# Designing a minibinder against a glyoxalase-like protein

The target is a glyoxalase-like domain-containing protein from Actinomycetes.

Target sequence: MDGARFMKVCLDATDPLRTGRFWADLLDLELRPYDNGECGVFGPDSTCVLWLNRVDTEKRVKHRVHLDVYTSSLAGLGALGAEVLVPAGDDRVWTVMADTEGGEFCAFLRSELPVRRLHGLVVDSVDAAAQARWWARVFHATVLDDEHGYSTVQNVPGMPILTMDFNHVPEPKTGKNRIHWDVAVPDTELLFDAGASMVQPRHGTVEWDVLADPEGNEFCAFTRPR

Starting binder: GLSEEQREKAASDLMFAMRSGNTKPIEPYVAGLEVEEFVDIMVDGYKKNKEKYPKVDDEEFEQYVKLLRKIIKRLKKKLEEQ

Structure prediction before any mutation:
Amino acid sequence: MDGARFMKVCLDATDPLRTGRFWADLLDLELRPYDNGECGVFGPDSTCVLWLNRVDTEKRVKHRVHLDVYTSSLAGLGALGAEVLVPAGDDRVWTVMADTEGGEFCAFLRSELPVRRLHGLVVDSVDAAAQARWWARVFHATVLDDEHGYSTVQNVPGMPILTMDFNHVPEPKTGKNRIHWDVAVPDTELLFDAGASMVQPRHGTVEWDVLADPEGNEFCAFTRPR
Amino acid sequence: GLSEEQREKAASDLMFAMRSGNTKPIEPYVAGLEVEEFVDIMVDGYKKNKEKYPKVDDEEFEQYVKLLRKIIKRLKKKLEEQ
């Protein structure tokens, strides 16, 4: 029985083209604008890596879902429009930065950039191990736990990012995530049997359901042929 | 000194501190070990358990060793001021 397949990461943006250009340039990937005012960031094999959804609401809270990226130049990210929020230094080796809409991400400096600059989709979780196991079951992927509340999901089918990571935090989710991900399944009932809940059923020309995982993280479920 | 089990636990706590910025789990060790002993513990633990850290490449680990020295020196200085 086939599990779910990862499709892409989706970022909510009030200005999808501006934010999409930032992320495309940061990742050295192709930006493709669309007639609805949204855009996608595509890898060299034409796989969509990121999608920029147009929303009317501005960021209000710290992102509970963020991306980890490799970069060879923090100044280069600044020239693209990123802002340093917390520099690397005495407490950490990574730099916390904001994208063009204030969305937090973590930059890891490398002397030589790997081909894949996205190395983590990171989700804050009150029960990181349970969340990682839930998603690993859904994807038929593998879990690597550590003893401090950080769990990594590896070998996610279709994922253009090295890992999906779950990081323990004490506070529960309180608002809609501005980053979510899309999955394809042969039958959405498999997700409900696993413990997903309905947020918004497909309607009109919308051909996906918006679901929530056990901690309420939103994701979009598309149906795929078996 | 530390038993093998205690040494492995300490190595795990050190890696967590480097990966998270949260030094609370390593604070109990600070009085009892020298800076280079912390480094030896973390290096040995990482080498034995690389599969636990698939996103930590050697370049990042070298950054962790430099960071660890800074953190331990700072924590030891705080203990001397008490």

Nothing here was measured: every structure and outcome comes from computational prediction.

## Round 1: Glu60Lys

Glu60, in the binder's fourth helix, packs against target Phe108 and forms a salt bridge with target Arg110. Following Glu60Lys, the binder is predicted to bind about as tightly as before, so the starting sequence remains the working design.

Lysine touches both residues despite sharing the arginine's charge. Elsewhere, binder Lys9 meets target Glu147, while binder Ser12 loses its hydrogen bond there. The salt bridge at position 60 seems dispensable.

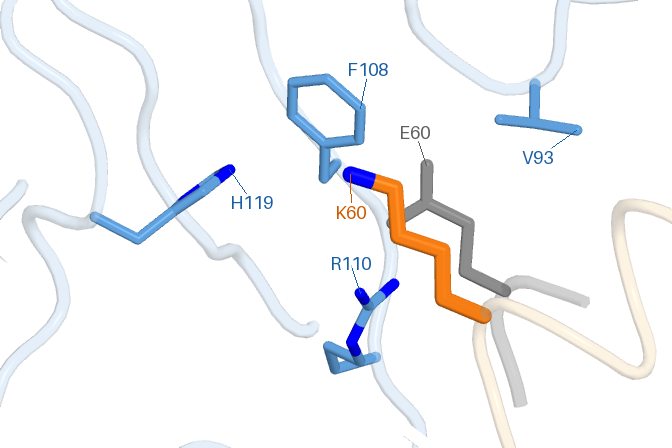
Glu60Lys near target Phe108 and Arg110, with the old side chain gray, the new one orange and target residues blue. Throughout, dashed lines are the polar contacts of just the one model drawn; a bond that most other predictions lack is treated as absent in the text.

## Round 2: Arg19Met and Arg74Asn

In the first helix, Arg19 pairs with target Asp146 and packs on Tyr150. In the fourth, Arg74 pairs with target Asp91 and hydrogen-bonds to the Asp90 backbone. The predicted effect of Arg19Met with Arg74Asn is unfavorable, and both are dropped.

Met19 only grazes target Trp94, and Asn74 finds no lasting partner. Removing positive charges from an acidic surface probably hurts, though the mutations cannot be judged separately.

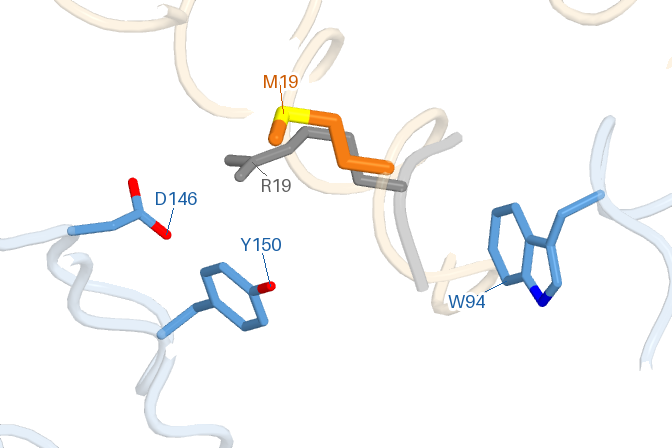
Arg19Met beside target Trp94, Asp146 and Tyr150.

## Round 3: Glu59Tyr

Glu59, in the fourth helix, rests against target Arg110 and Ser111, hydrogen-bonding to the serine's side chain and backbone. The binder with Glu59Tyr should bind less avidly than the working design, which stays.

Tyrosine keeps only the Arg110 contact, and binder Arg74 loses its salt bridge. A bulky ring presumably cannot reproduce the carboxylate's hydrogen bonds.

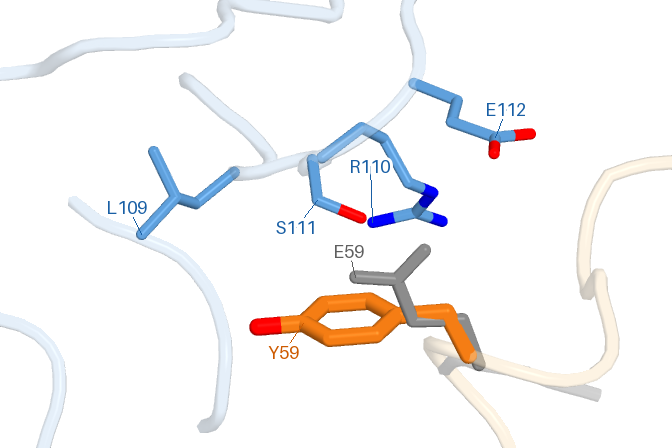
Glu59Tyr beside target Arg110 and Ser111.

## Round 4: Lys9Arg and Glu60Leu

Lys9, in the first helix, only brushes target Glu147 and His148, while Glu60 contacts target Phe108 and Arg110. With Lys9Arg and Glu60Leu present, predicted binding appears enhanced, and both enter the working design.

Arg9 forms a salt bridge with Glu147, although binder Ser12 loses its hydrogen bond to that residue. Leu60 packs against Arg110. The new charge pair could explain the gain, as could a nonpolar residue at 60; neither mutation is tested alone.

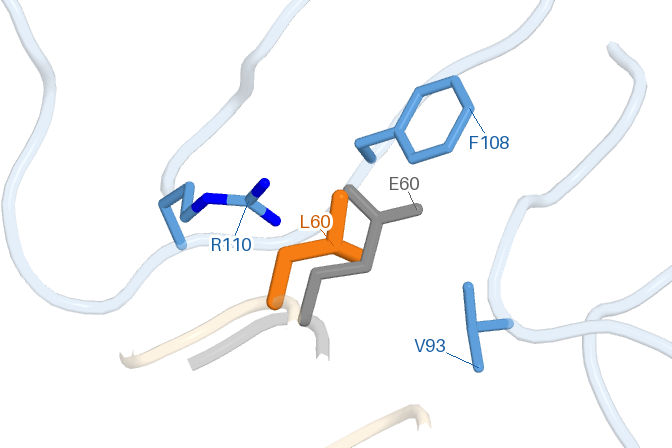
Glu60Leu among target Val93, Phe108 and Arg110.

## Round 5: Glu59Ile

Glu59 again offers its hydrogen bonds to target Ser111. Following Glu59Ile, the binder is expected to hold the target less tightly, and the glutamate stays.

Like tyrosine, isoleucine touches only target Arg110. The salt bridges from binder Arg9 and Arg74 also disappear, as does Leu60's packing on Arg110. Nonpolar contact at 59 apparently cannot replace the bonds to serine.

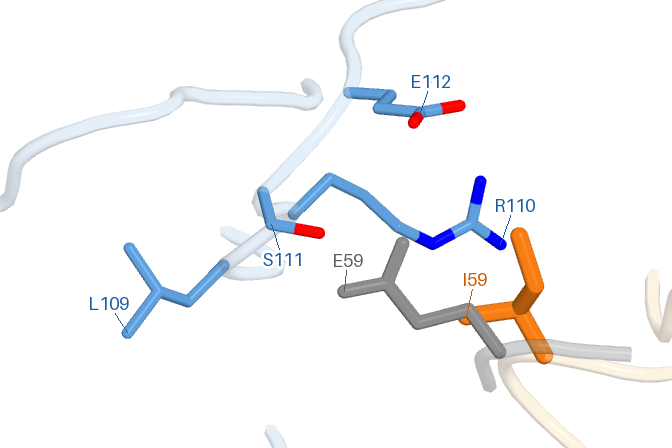
Glu59Ile beside target Arg110 and Ser111.

## Round 6: Tyr64Gln

Tyr64, in the fourth helix, packs against target Val93. Tyr64Gln is computed to be unfavorable for binding and is set aside.

Glutamine hardly reaches the valine, although binder Leu60 now touches it. The broad ring probably covers this hydrophobic side chain better than a slender, polar amide can.

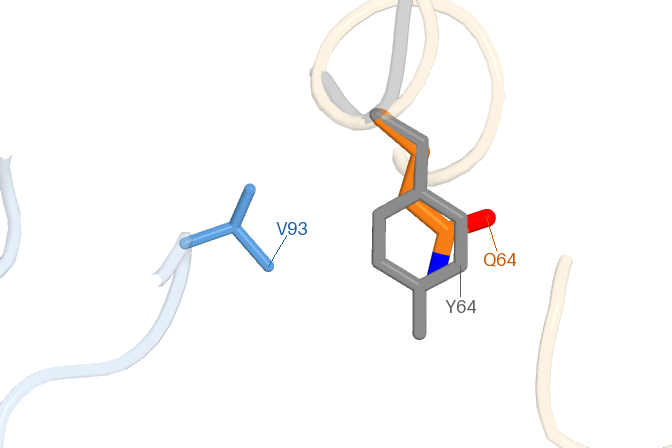
Tyr64Gln next to target Val93.

## Round 7: Phe16Gln

Phe16, in the first helix, lies against target His148 and Tyr150. The binder with Phe16Gln should bind less avidly than the working design, so phenylalanine is retained.

Glutamine makes only glancing contact with target Asp145, His148, Gly149 and Tyr150. The likely cost is lost packing between aromatic rings.

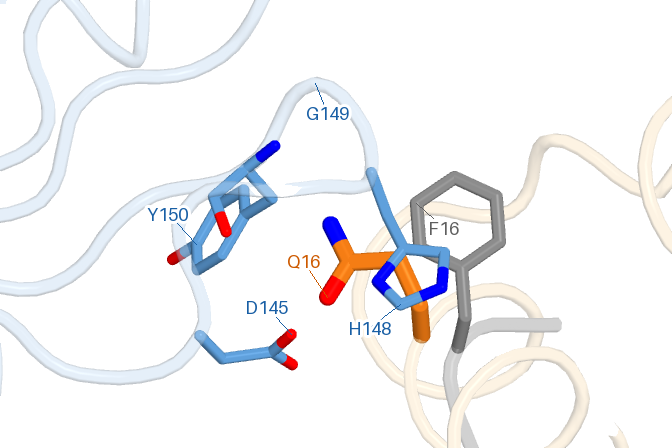
Phe16Gln near target His148 and Tyr150.

## Round 8: Lys55Arg

From a binder loop, Lys55 forms salt bridges with target Asp68 and Asp165 and packs against His119, Leu162 and Thr163. In the presence of Lys55Arg, modelled binding appears stronger, and the mutation is carried forward.

Arginine preserves those contacts and adds hydrogen bonds to target Tyr150 and to the side chain and backbone of His119. Its guanidinium group can donate in several directions, which probably suits this polar site. Binder Pro54 also reaches target Thr163, and binder Glu59 pairs with target Arg110 as Leu60 leaves it.

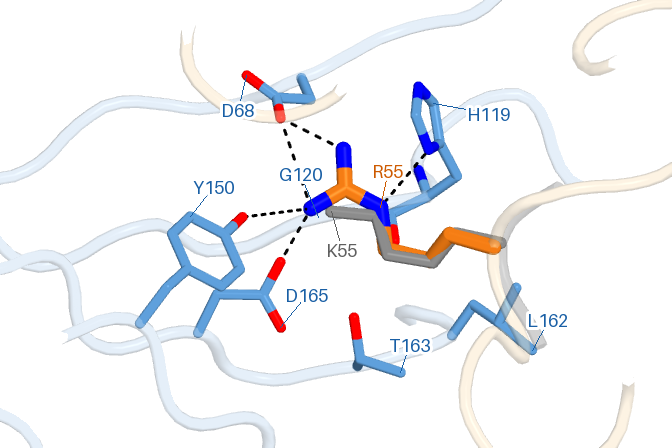
Lys55Arg among target Asp68, His119, Tyr150 and Asp165.

## Round 9: Leu67Phe

Leu67, in the fourth helix, nestles against the target loop from Asp90 to Val93. Following Leu67Phe, the binder is predicted to bind far less tightly, and leucine stays.

Phenylalanine touches target Gly89, Arg92 and Val93 but loses Asp90 and Asp91, and binder Arg74 stops packing on Asp90. Both side chains are hydrophobic, so shape is the likely problem.

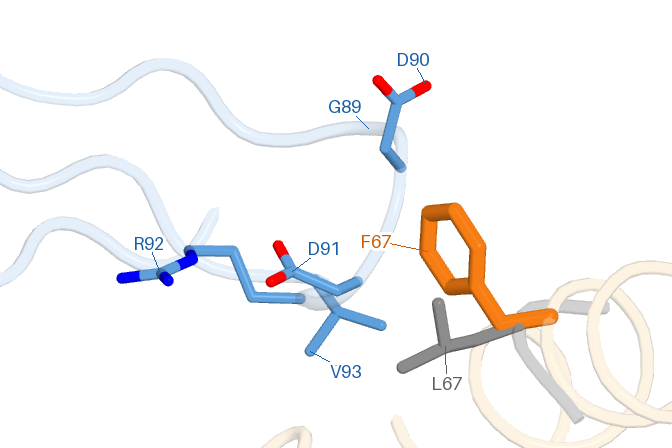
Leu67Phe against the target loop from Gly89 to Val93.

## Round 10: Gly21Ala

Gly21, in a binder loop, sits at the fringe of target Asp91 and Trp94. The prediction for Gly21Ala is favorable, and it joins the working design.

The added methyl group packs on Trp94. It plausibly fills a small gap beside the indole ring, and may also stiffen the loop.

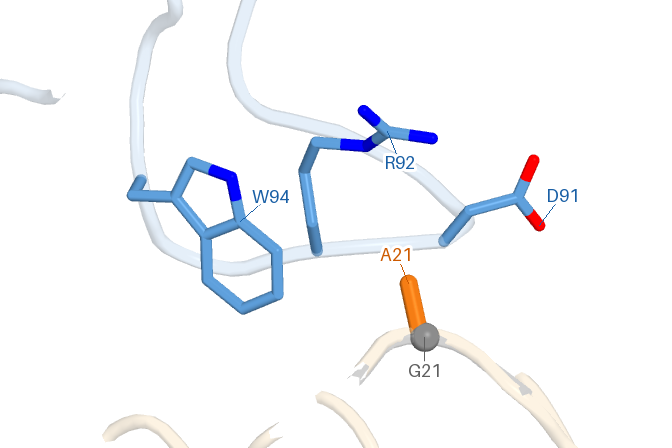
Gly21Ala near target Asp91 and Trp94.

## Round 11: Ile71Asn

Ile71, in the fourth helix, makes only faint contact with target Asp90 and Asp91. The binder with Ile71Asn should bind less avidly than the working design, which is kept.

Asparagine hydrogen-bonds to the Asp90 backbone, but binder Arg74 loses its own bond there, suggesting a mere exchange. Binder Ala21 and Arg55 gain contacts with target Asp91 and Tyr70, respectively, so the contacts do not readily explain the decline.

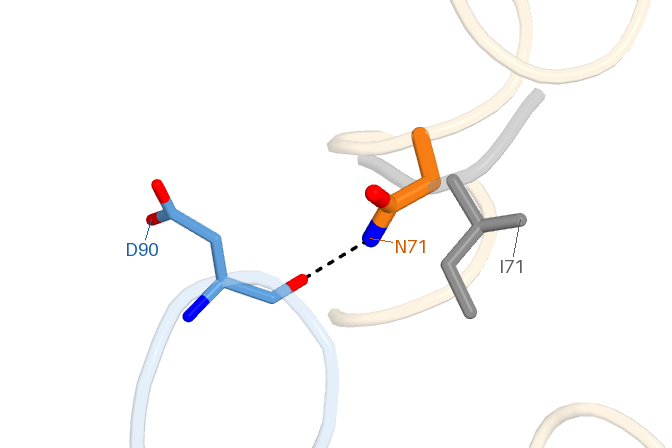
Ile71Asn beside target Asp90.

## Round 12: Arg9Val and Asp13Leu

In the first helix, Arg9 pairs with target Glu147, and Asp13 hydrogen-bonds to target His148. With Arg9Val and Asp13Leu, predicted binding appears greatly diminished, and neither is kept.

The binder cannot be placed reliably on the target, so its contacts are unknown. Nonpolar side chains cannot make either original interaction, a plausible cause, but their separate effects are unresolved.

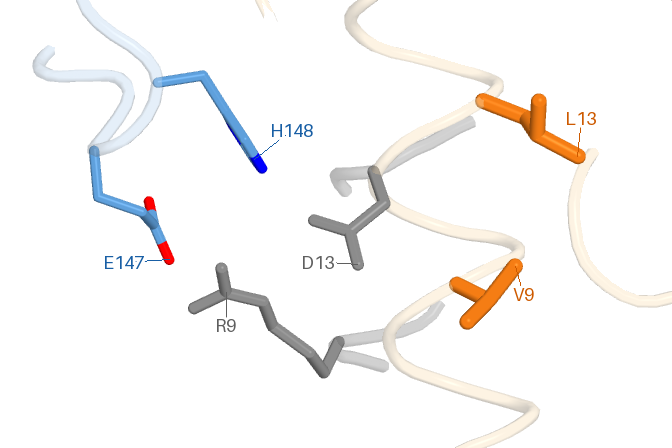
Arg9Val and Asp13Leu near target Glu147 and His148, with the variant laid onto the earlier design's pose.

## Round 13: Glu59Lys and Arg74Tyr

Glu59 bonds to target Ser111 beside Arg110, while Arg74 engages target Asp90 and Asp91. Following Glu59Lys and Arg74Tyr, the binder is expected to bind much less tightly, and both are discarded.

Again, no dependable arrangement of the complex emerges. Lysine would bring positive charge near Arg110, and tyrosine cannot form a salt bridge with Asp91. Either or both could be responsible.

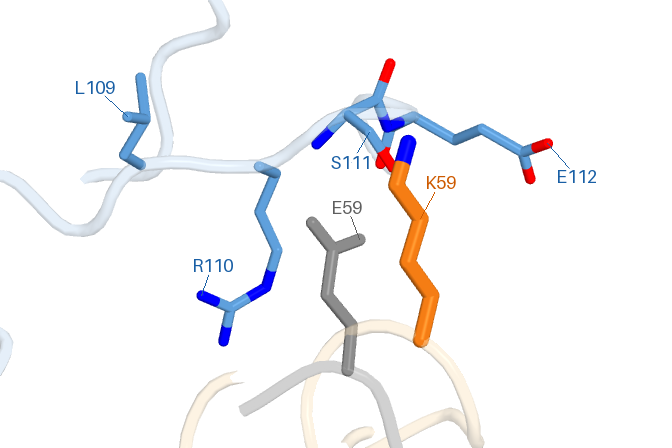
Glu59Lys near target Arg110 and Ser111, with the variant superimposed on the earlier design's pose.

## Round 14: Arg9Glu and Arg55Tyr

Arg9 pairs with target Glu147, while Arg55 bridges target Asp68 and Asp165 and bonds to His119 and Tyr150. Arg9Glu with Arg55Tyr is computed to be strongly unfavorable, so both arginines stay.

Glu9 makes no stable contact, Tyr55 packs only on His119, and binder Arg19 loses its salt bridge to target Asp146. Poorer charge complementarity is the likely cause, though it cannot be assigned to one mutation.

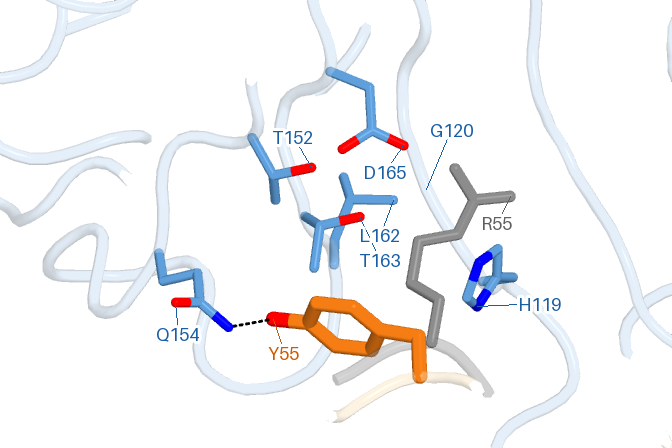
Arg55Tyr near target His119, Thr163 and Asp165.

## Round 15: Arg55Asn

Arg55, with its bonds to target Asp68, His119, Tyr150 and Asp165, now changes alone. The binder with Arg55Asn should bind far less avidly than the working design, and arginine remains.

Asparagine touches target His119 and hydrogen-bonds to Thr163, but the salt bridges vanish. This site seems to need length and positive charge, which lysine and arginine both supply.

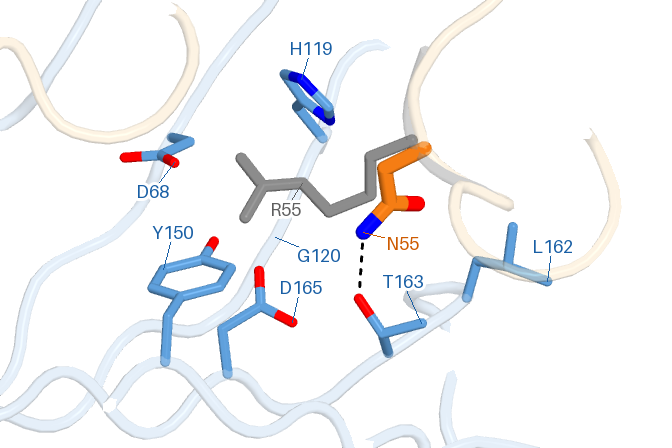
Arg55Asn among target Asp68, His119, Thr163 and Asp165.

## Round 16: Leu67His

Leu67 packs along target Asp90, Asp91, Arg92 and Val93. In the presence of Leu67His, modelled binding appears sharply reduced, and the working design is unchanged.

Histidine hydrogen-bonds to the target backbone at Gly89 and Asp90 but stops packing on Asp91 and Arg92. Binder Ile71 now touches Asp91, while Arg74 loses its bond to Asp90. Together with Leu67Phe, this suggests that flat rings fit the loop less well than branched leucine.

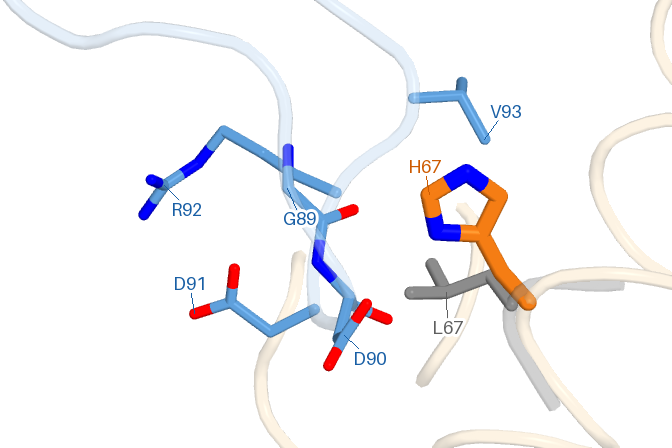
Leu67His against the target loop from Gly89 to Val93.

## The final design and what the target favors

The best design carries Lys9Arg, Gly21Ala, Lys55Arg and Glu60Leu. It is predicted to bind far better than the starting binder, with a confidently modelled interface.

Final binder: GLSEEQRERAASDLMFAMRSANTKPIEPYVAGLEVEEFVDIMVDGYKKNKEKYPRVDDELFEQYVKLLRKIIKRLKKKLEEQ

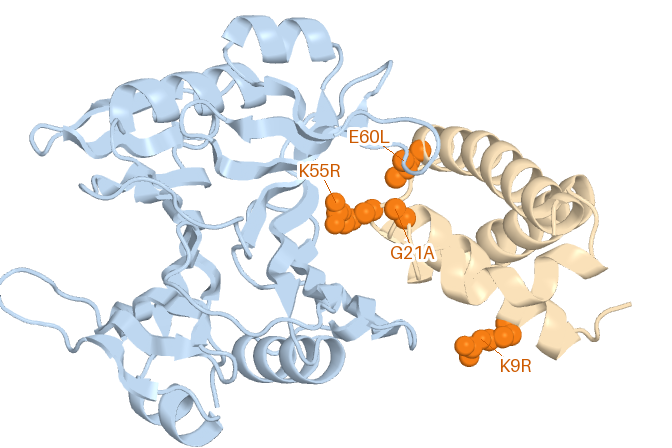
The final complex, with the target pale blue, the binder pale orange and side chains that differ from the start as orange spheres.

The predictions favor positive residues facing the target's acids, most clearly arginine at binder position 55, between target Asp68 and Asp165. Arginines at 9, 19 and 74 meet target Glu147, Asp146 and Asp91, though these were changed only in paired mutations. Binder Glu59 is preferred for bonding to target Ser111, and Asp13 may help at target His148.

For packing, the predictions favor aromatic rings at binder 16 and 64, against target His148 and Tyr150 and against Val93, respectively. They also favor leucine at 67 along the target's Asp90 loop and alanine at 21 beside target Trp94. Position 60 is more tolerant.

The changes to avoid are rings at 67, neutral residues at 55, hydrophobic residues at 59, glutamine at 16 or 64, and asparagine at 71. On this target, a new hydrogen bond does not appear to repay the loss of good packing or charge pairing.